# Designing a minibinder against a ChsH2 OB-fold protein from Ferroplasma

The target is a ChsH2 C-terminal OB-fold domain-containing protein from Ferroplasma; the sequence shown may be one domain of it. Its binding site spans a group of strands and the adjoining helices and loops.

Target sequence: MAGKKLMKIDPAVVEWNYNTEYRHSYAQDSPFFIALGKNKLLGSRCPECGYKYGTYRKYCMYCGAETEDIELPLKGKIHSFTTCYYSGESFRNDVPFTLVLVEFPGIDSLFMSRLYADDTGKIKIGMDIIAKFKKFQDFTVNDVYFVLE

Starting binder, 68 residues: MRFEEIVKAIAKAFSEDELREFAEYYKGSDISDPSDSKYSSKERLVIALIMIIAYESDDFFFRRFLLN

Here is the predicted structure of the unmutated complex.
Amino acid sequence: MAGKKLMKIDPAVVEWNYNTEYRHSYAQDSPFFIALGKNKLLGSRCPECGYKYGTYRKYCMYCGAETEDIELPLKGKIHSFTTCYYSGESFRNDVPFTLVLVEFPGIDSLFMSRLYADDTGKIKIGMDIIAKFKKFQDFTVNDVYFVLE
Amino acid sequence: MRFEEIVKAIAKAFSEDELREFAEYYKGSDISDPSDSKYSSKERLVIALIMIIAYESDDFFFRRFLLN
């Protein structure tokens, strides 16, 4: 059905169908990215089993039920971290960078983000960290990042 | 968490040498905190690789899949 509509001659109709299919592929995660623009970190709660997701998902992976949006705390603790170094490739000057898995109070799973610290030698599992939000949205998960508190 | 199951499965499926070969691509991953981790050194290496894979992905799917 959708393939037949994509074969129509009108280029504007073809472009519209492509954009509609593209939007459908992201529709599941749109609430998370919209919330980032409002300086909010969105998670998910299953109304059937009560499981609370630190990484937003539309459907519960245990029950299959549609989840409810929940606002995550901005303060969490370092569950795990890693600092990454690349040898000079054609990459940007992003290295070194630190990735963190954030553990939120009352939340059953984790959230991954960038962690910024003046002294990476001070980073330890269990430390308090707090979410910050970019002033200008890129509409990526990197619109939120964490710092040591 | 599915995350815990994935960590254990990968740690079982690959040797430490294989995991370190993958990690060398990123020049030194540091999960080391010897005082408080509930994970073995092998499992901490797996966690670092999972984070790198999820970070380099341009698709939120891998985060949903790997980190929940």
């Amino acid at each position: 059905m959708a393939g037949k509509k994509l074969m129509k001659i009108d280029p504007a109709v073809v472009e519209w169908n492509y954009n509609t299919e593209y939007r459908h592929s992201y529709a599941q995660d749109s609430p998370f990215f919209i919330a980032l623009g409002k300086n909010k970190l969105l998670g998910s709660r299953c109304p059937e089993c009560g499981y609370k997701y630190g990484t937003y998902r539309k459907y519960c992976m245990y029950c299959g039920a549609e989840t409810e949006d929940i606002e995550l705390p901005l303060k969490g603790k370092i569950h795990s971290f890693t600092t990454c170094y690349y040898s000079g490739e054609s990459f940007r000057n992003d290295v070194p960078f630190t990735l963190v898995l954030v553990e939120f109070p009352g939340i059953d799973s984790l959230f991954m983000s960038r962690l910024y610290a003046d002294d990476t030698g001070k980073i330890k599992i269990g430390m308090d960290i707090i979410a910050k939000f970019k002033k200008f949205q890129d509409f990526t998960v990197n619109d939120v990042y964490f710092v040591l508190e | 968490m599915r995350f815990e199951e994935i960590v254990k499965a990968i740690a079982k499926a690959f040797s430490e040498d294989e995991l370190r070969e993958f990690a060398e691509y990123y020049k030194g991953s540091d999960i080391s905190d010897p005082s408080d981790s509930k994970y073995s050194s092998k499992e901490r290496l797996v966690i670092a690789l999972i984070m790198i894979i999820a970070y380099e992905s341009d698709d939120f799917f891998f985060r949903r899949f790997l980190l929940n």

The binder's third helix lies across the target strands bearing Thr82, Leu99 and Met112, while its fourth reaches toward target Asp29 and Phe32. All structures and binding outcomes here are computed predictions, not measurements. Each mutant changes the binder and is compared with the parent sequence, the best design up to that point.

1. K27G/R63F replaces Lys27, which pairs its backbone with target Tyr85 and rests against Tyr86, and Arg63, which hydrogen-bonds to the target's Met112 backbone. The pair is expected to hurt. Gly27 only grazes the target, and Phe63 meets target Met112 without the hydrogen bond. Either loss could be responsible.

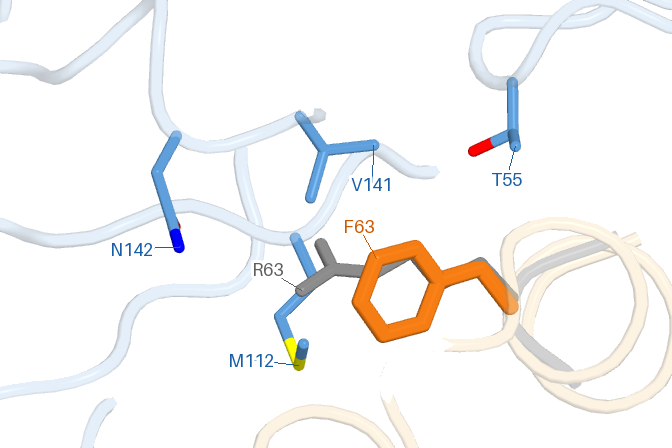
R63F beside target Thr55, Met112 and Val141, with the old side chain gray, the new one orange and target residues blue. Each close-up shows one of several predicted models, with close polar atoms joined by dashes; a bond that most other predictions lack is treated as absent in the text.

2. In D30T/A54D, the outgoing Asp30 makes a backbone hydrogen bond to target Thr82, and Ala54 lies against target Met112. This mutant is expected to hurt binding. Thr30 loses the bond, while Asp54 keeps the methionine contact, probably paying to place a charge against a nonpolar surface.

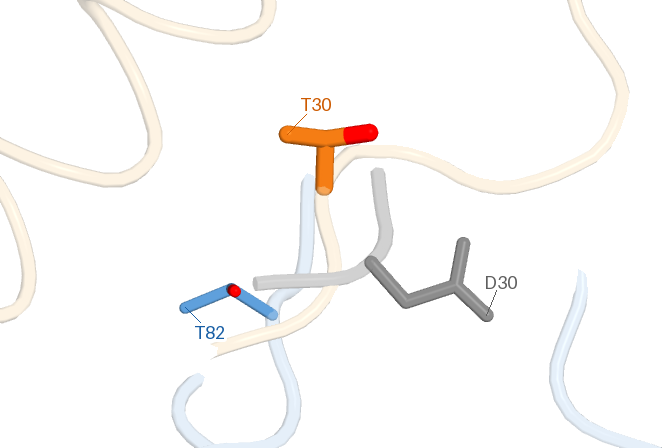
D30T near target Thr82, with the old binder laid onto the new pose.

3. M51L/F60R alters Met51, spread across the target strands, and Phe60, seated among target Asp29, Phe32, Phe33, Thr55, Tyr56 and Val141. The changes are expected to hurt. Leu51 no longer reaches target Ser80 or Val100. Arg60 forms a salt bridge with target Asp29 but leaves Thr55, Tyr56 and Val141, suggesting that the ion pair cannot repay the lost packing.

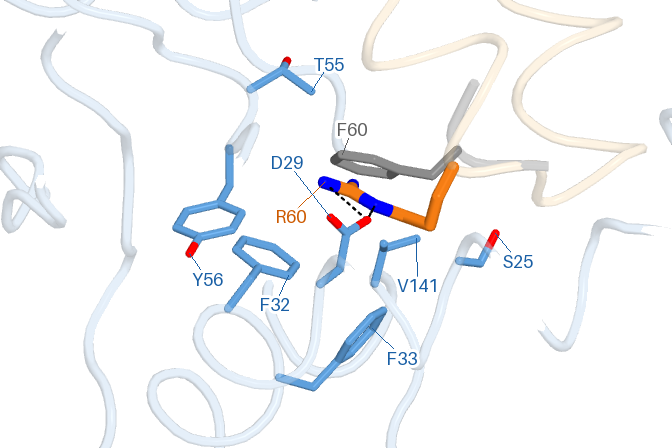
F60R among target Asp29, Phe32, Phe33 and Tyr56.

4. Y55W/R63W puts tryptophans in place of Tyr55, which hydrogen-bonds to target Arg114 beside Phe97 and Leu99, and Arg63, bonded to the target's Met112 backbone. Little difference is expected, and the parent sequence stays. Both bonds disappear, but Trp55 extends to target Val141 and Asn142, and Trp63 covers target Met112 and Val141. Added surface may offset the polar losses.

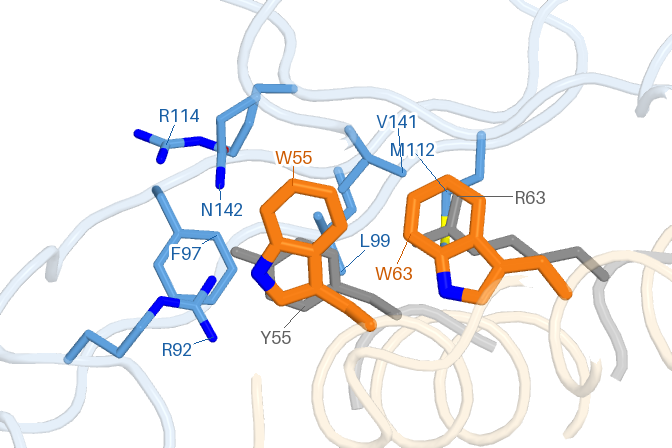
Y55W/R63W with target Phe97, Met112, Arg114 and Val141.

5. F3M/N68R acts at both ends of the binder. Phe3 touches target Leu101 and Leu110, while Asn68 hydrogen-bonds to target Ser109 and the Thr55 backbone. The combination is expected to hurt badly. The binder shifts; Met3 retains both leucines, but Arg68 keeps only target Met61. Arginine probably fits poorly where a compact amide was bonded, although the changes are not separated.

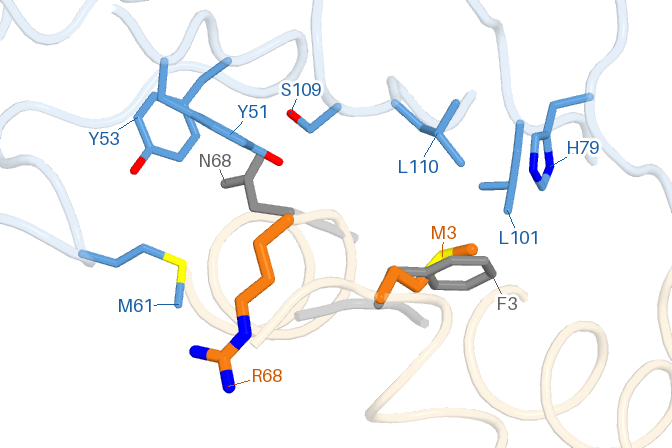
F3M/N68R with target Tyr53, Met61, Leu101, Ser109 and Leu110.

6. A48E/L67F enlarges Ala48, which touches target Thr82, and Leu67, which touches target Met112. Together they are expected to help, and both enter the parent sequence. Glu48 hydrogen-bonds to target Thr82. Phe67 spans target Leu101 and Met112 and pairs its backbone with Leu110. An acceptor for the hydroxyl and a broader ring for the nonpolar patch may each contribute.

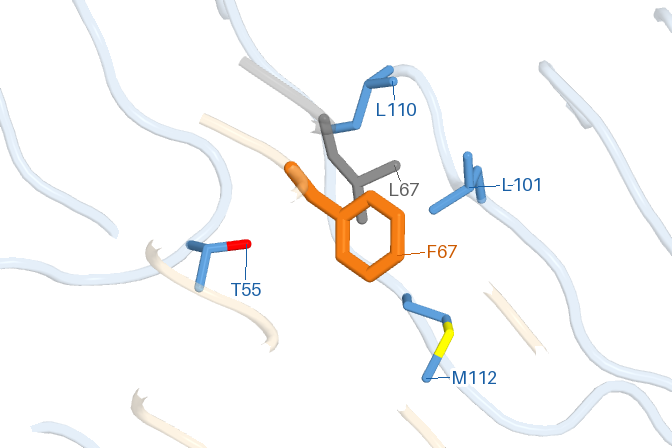
L67F beside target Leu101, Leu110 and Met112.

7. F3Y/Y25E changes Phe3, now against target His79, Leu101 and Leu110, and Tyr25, which brushes target Tyr86. The mutant is expected to hurt. Both new residues keep the old partners, so the contacts offer no clear explanation. A hydroxyl beside the leucines is one possible cost.

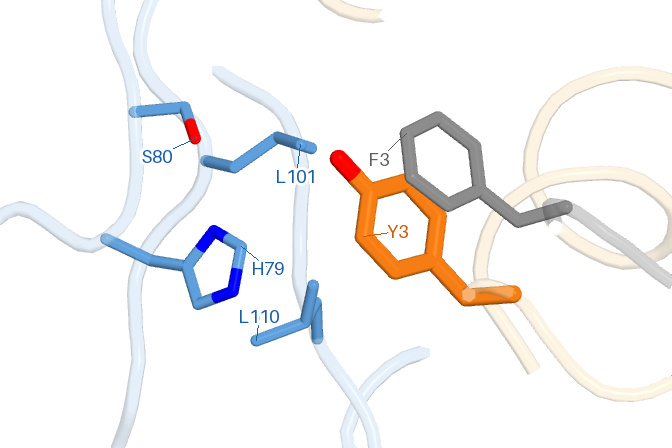
F3Y beside target His79, Leu101 and Leu110.

8. K12E/S32G reverses the charge of Lys12, which has no persistent target contact, and trims Ser32, which touches target Phe81 and hydrogen-bonds to the Thr83 backbone. This is expected to hurt severely. No reliable pose emerges, so new contacts cannot be read. A loosened binder loop or the altered charge could be the cause.

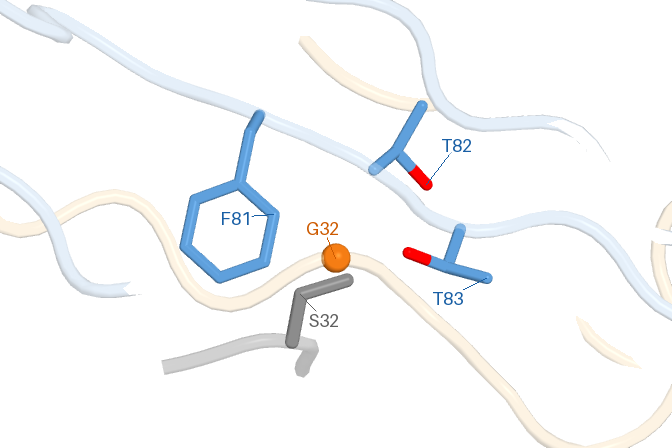
S32G near target Phe81, Thr82 and Thr83, with the mutant laid onto the earlier design's pose.

9. R2D/R64K replaces arginines lying near the similarly charged target Arg57. Binder Arg2 touches target Met61, and binder Arg64 forms a salt bridge with target Asp29. Predicted binding is essentially unchanged, and neither change is kept. Asp2 makes only glancing contact, while Lys64 preserves the bridge, suggesting that either positive side chain can serve there.

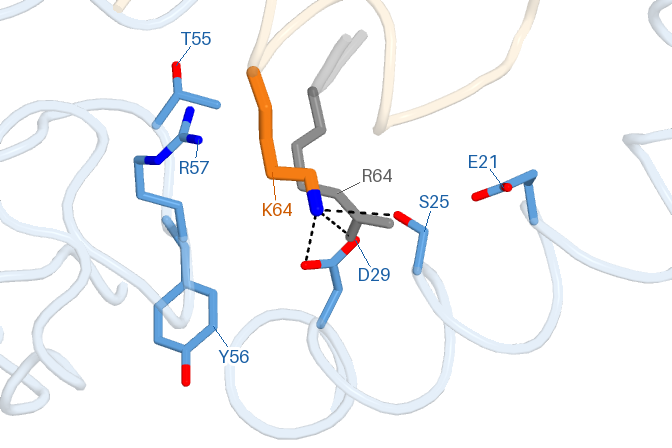
R64K with target Ser25, Asp29 and Arg57.

10. R63V/F67E removes Arg63, bonded to the target's Met112 backbone, and Phe67, which covers target Leu101 and Met112. These changes are expected to hurt greatly. The binder moves, with Val63 still on target Met112 but Glu67 merely skimming target Tyr51. A carboxylate is probably unwelcome on the nonpolar patch, though the shorter residue 63 may share the blame.

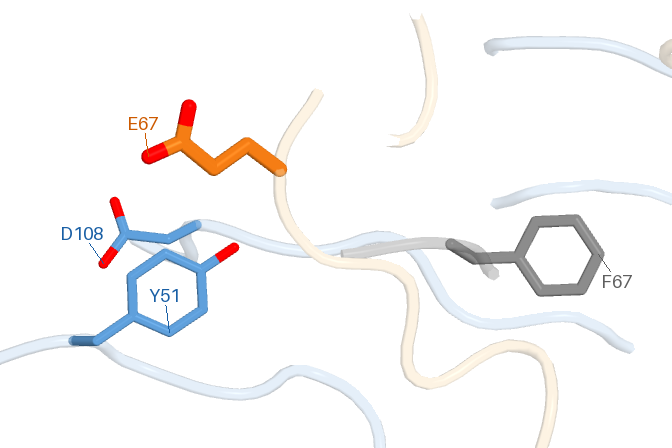
F67E near target Tyr51 and Asp108, with the old binder laid onto the new pose.

11. F62Y/R63M changes Phe62, which has no lasting target contact, and Arg63, which touches target Met112 and Val141 besides making its hydrogen bond. The mutant is expected to help and becomes the parent sequence. Tyr62 remains without a steady partner. Met63 gives up the bond but adds target Phe111, so a flexible nonpolar chain may fit this surface better. A contribution from Tyr62 cannot be excluded.

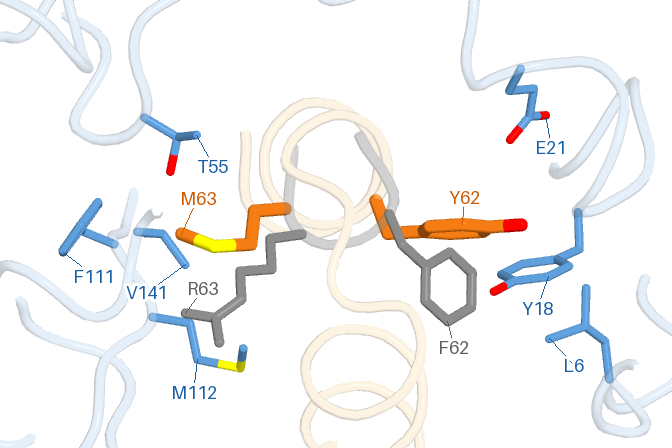
F62Y/R63M with target Tyr18, Phe111, Met112 and Val141.

12. E48D/D59F shortens Glu48, the hydrogen-bond partner of target Thr82, and replaces the loop residue Asp59, which lightly meets target Tyr22 and Tyr26. The pair is expected to hurt sharply, and the binder cannot be placed with confidence. Aspartate may fall short of the threonine, or Phe59 may disturb the loop leading into the fourth helix.

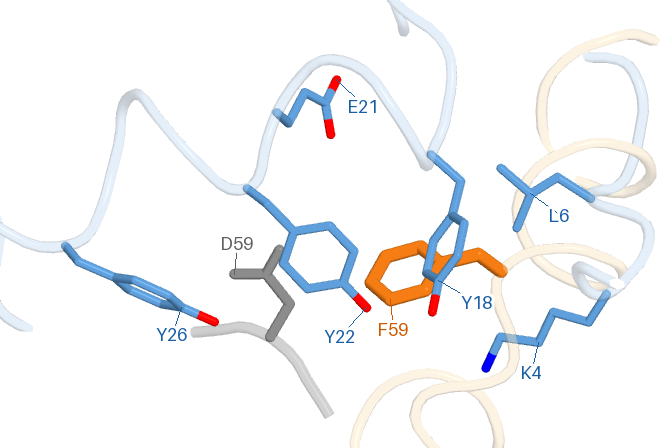
D59F near target Tyr22 and Tyr26, with the mutant laid onto the earlier design's pose.

13. R44K/E48K substitutes lysines for Arg44 and Glu48, which hydrogen-bond from the third helix to target Ser80 and Thr82, respectively. Doing so is expected to hurt. Lys44 disengages, Lys48 touches target Thr82 without bonding, and binder Lys27 loses its backbone pairing with target Tyr85 and Tyr86. The weakened polar network is the likely reason.

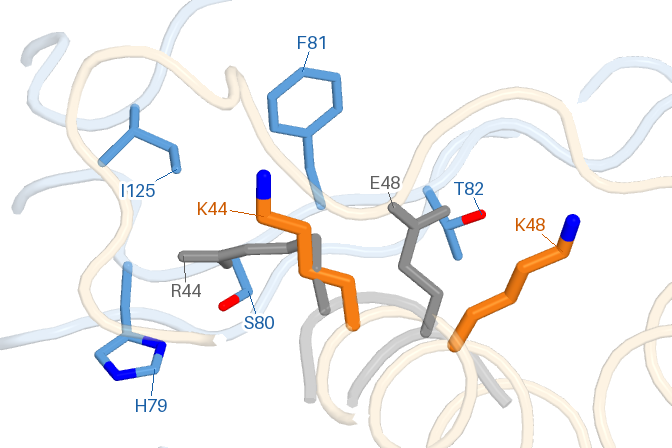
R44K/E48K with target Ser80, Phe81 and Thr82.

14. F60I/F65V exchanges rings on the fourth helix for branched aliphatic chains. Phe60 sits in the pocket around target Phe32, Phe33 and Tyr56, and Phe65 meets target Val13 and Trp16. The exchange is expected to hurt substantially. In a shifted pose, Ile60 loses target Phe33 and Tyr56, and Val65 has no stable contact. The smaller side chains probably cannot fill these spaces.

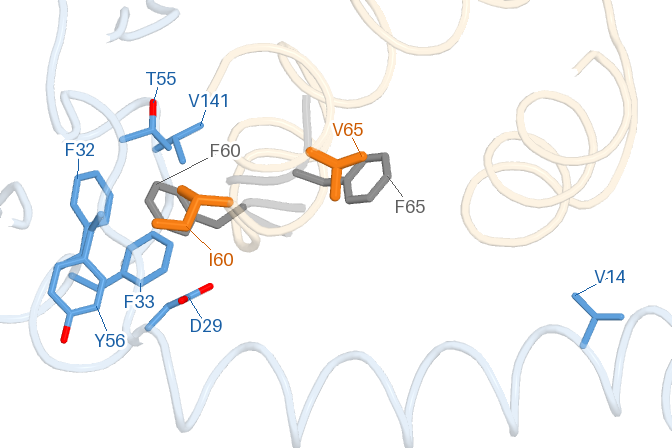
F60I/F65V with target Val14, Phe32, Phe33 and Tyr56.

15. I6L/D36P changes Ile6, which grazes target Val13, and the loop residue Asp36, which rests on target Ile125. It is expected to hurt binding. Neither replacement holds a steady contact, and binder Phe67 and Asn68 lose packing against target Leu110 and Ser109. Proline may reshape the loop, though Leu6 could also matter.

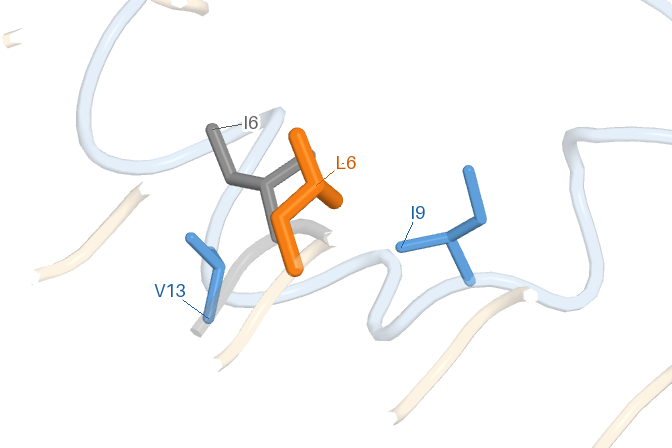
I6L near target Ile9 and Val13.

16. I52T/S57H alters the third helix at Ile52, which touches target Cys84, and Ser57, which has no regular target partner. This mutant is expected to hurt a great deal. Thr52 keeps its contact, but the binder shifts and loses packing on target Ser109 and Ile125. Local contacts explain little; added polarity at 52 or bulk at 57 may unsettle the helix.

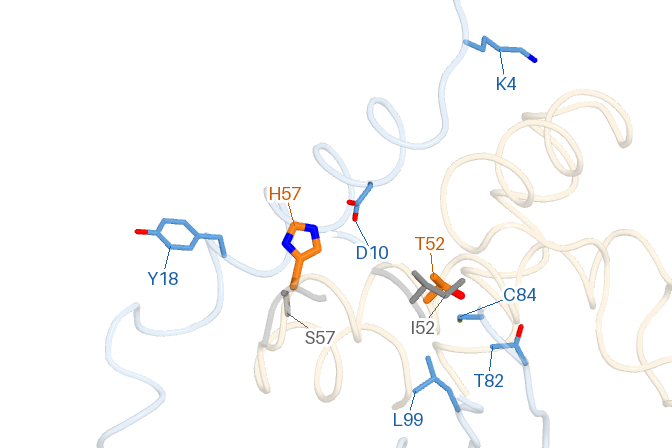
I52T/S57H with target Tyr18, Thr82, Cys84 and Leu99.

The best design is mutant 11, which carries A48E/F62Y/R63M/L67F. It is predicted to bind far better than the starting binder, with a confidently modelled interface.

Final sequence: MRFEEIVKAIAKAFSEDELREFAEYYKGSDISDPSDSKYSSKERLVIELIMIIAYESDDFFYMRFLFN

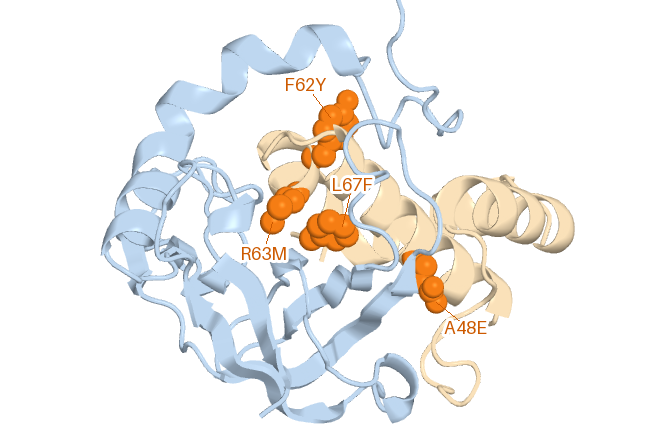
The final complex, with the target pale blue, the binder pale orange and side chains that differ from the start as orange spheres.

The predictions favor a nonpolar core over target Leu99, Leu101, Phe111 and Met112. The binder supplies it through flexible methionines at 51 and 63 and aromatic rings at 3, 55 and 67. Further rings at 60 and 65 appear to suit the target's Phe32/Phe33 pocket and Val13/Trp16 surface. Because the changes come in pairs, each individual preference is an inference.

Around this core, the favored design makes hydrogen bonds from binder Lys27, Ser32, Arg44 and Glu48 to the target stretch from Ser80 to Tyr86. It also keeps a compact amide at 68 beside target Ser109 and a positive charge at 64 opposite target Asp29. The predictions argue against carboxylates at binder positions 54 and 67, smaller side chains at 60 and 65, arginine at 60 or 68, and glycine or proline in place of the loop residues that grip the target.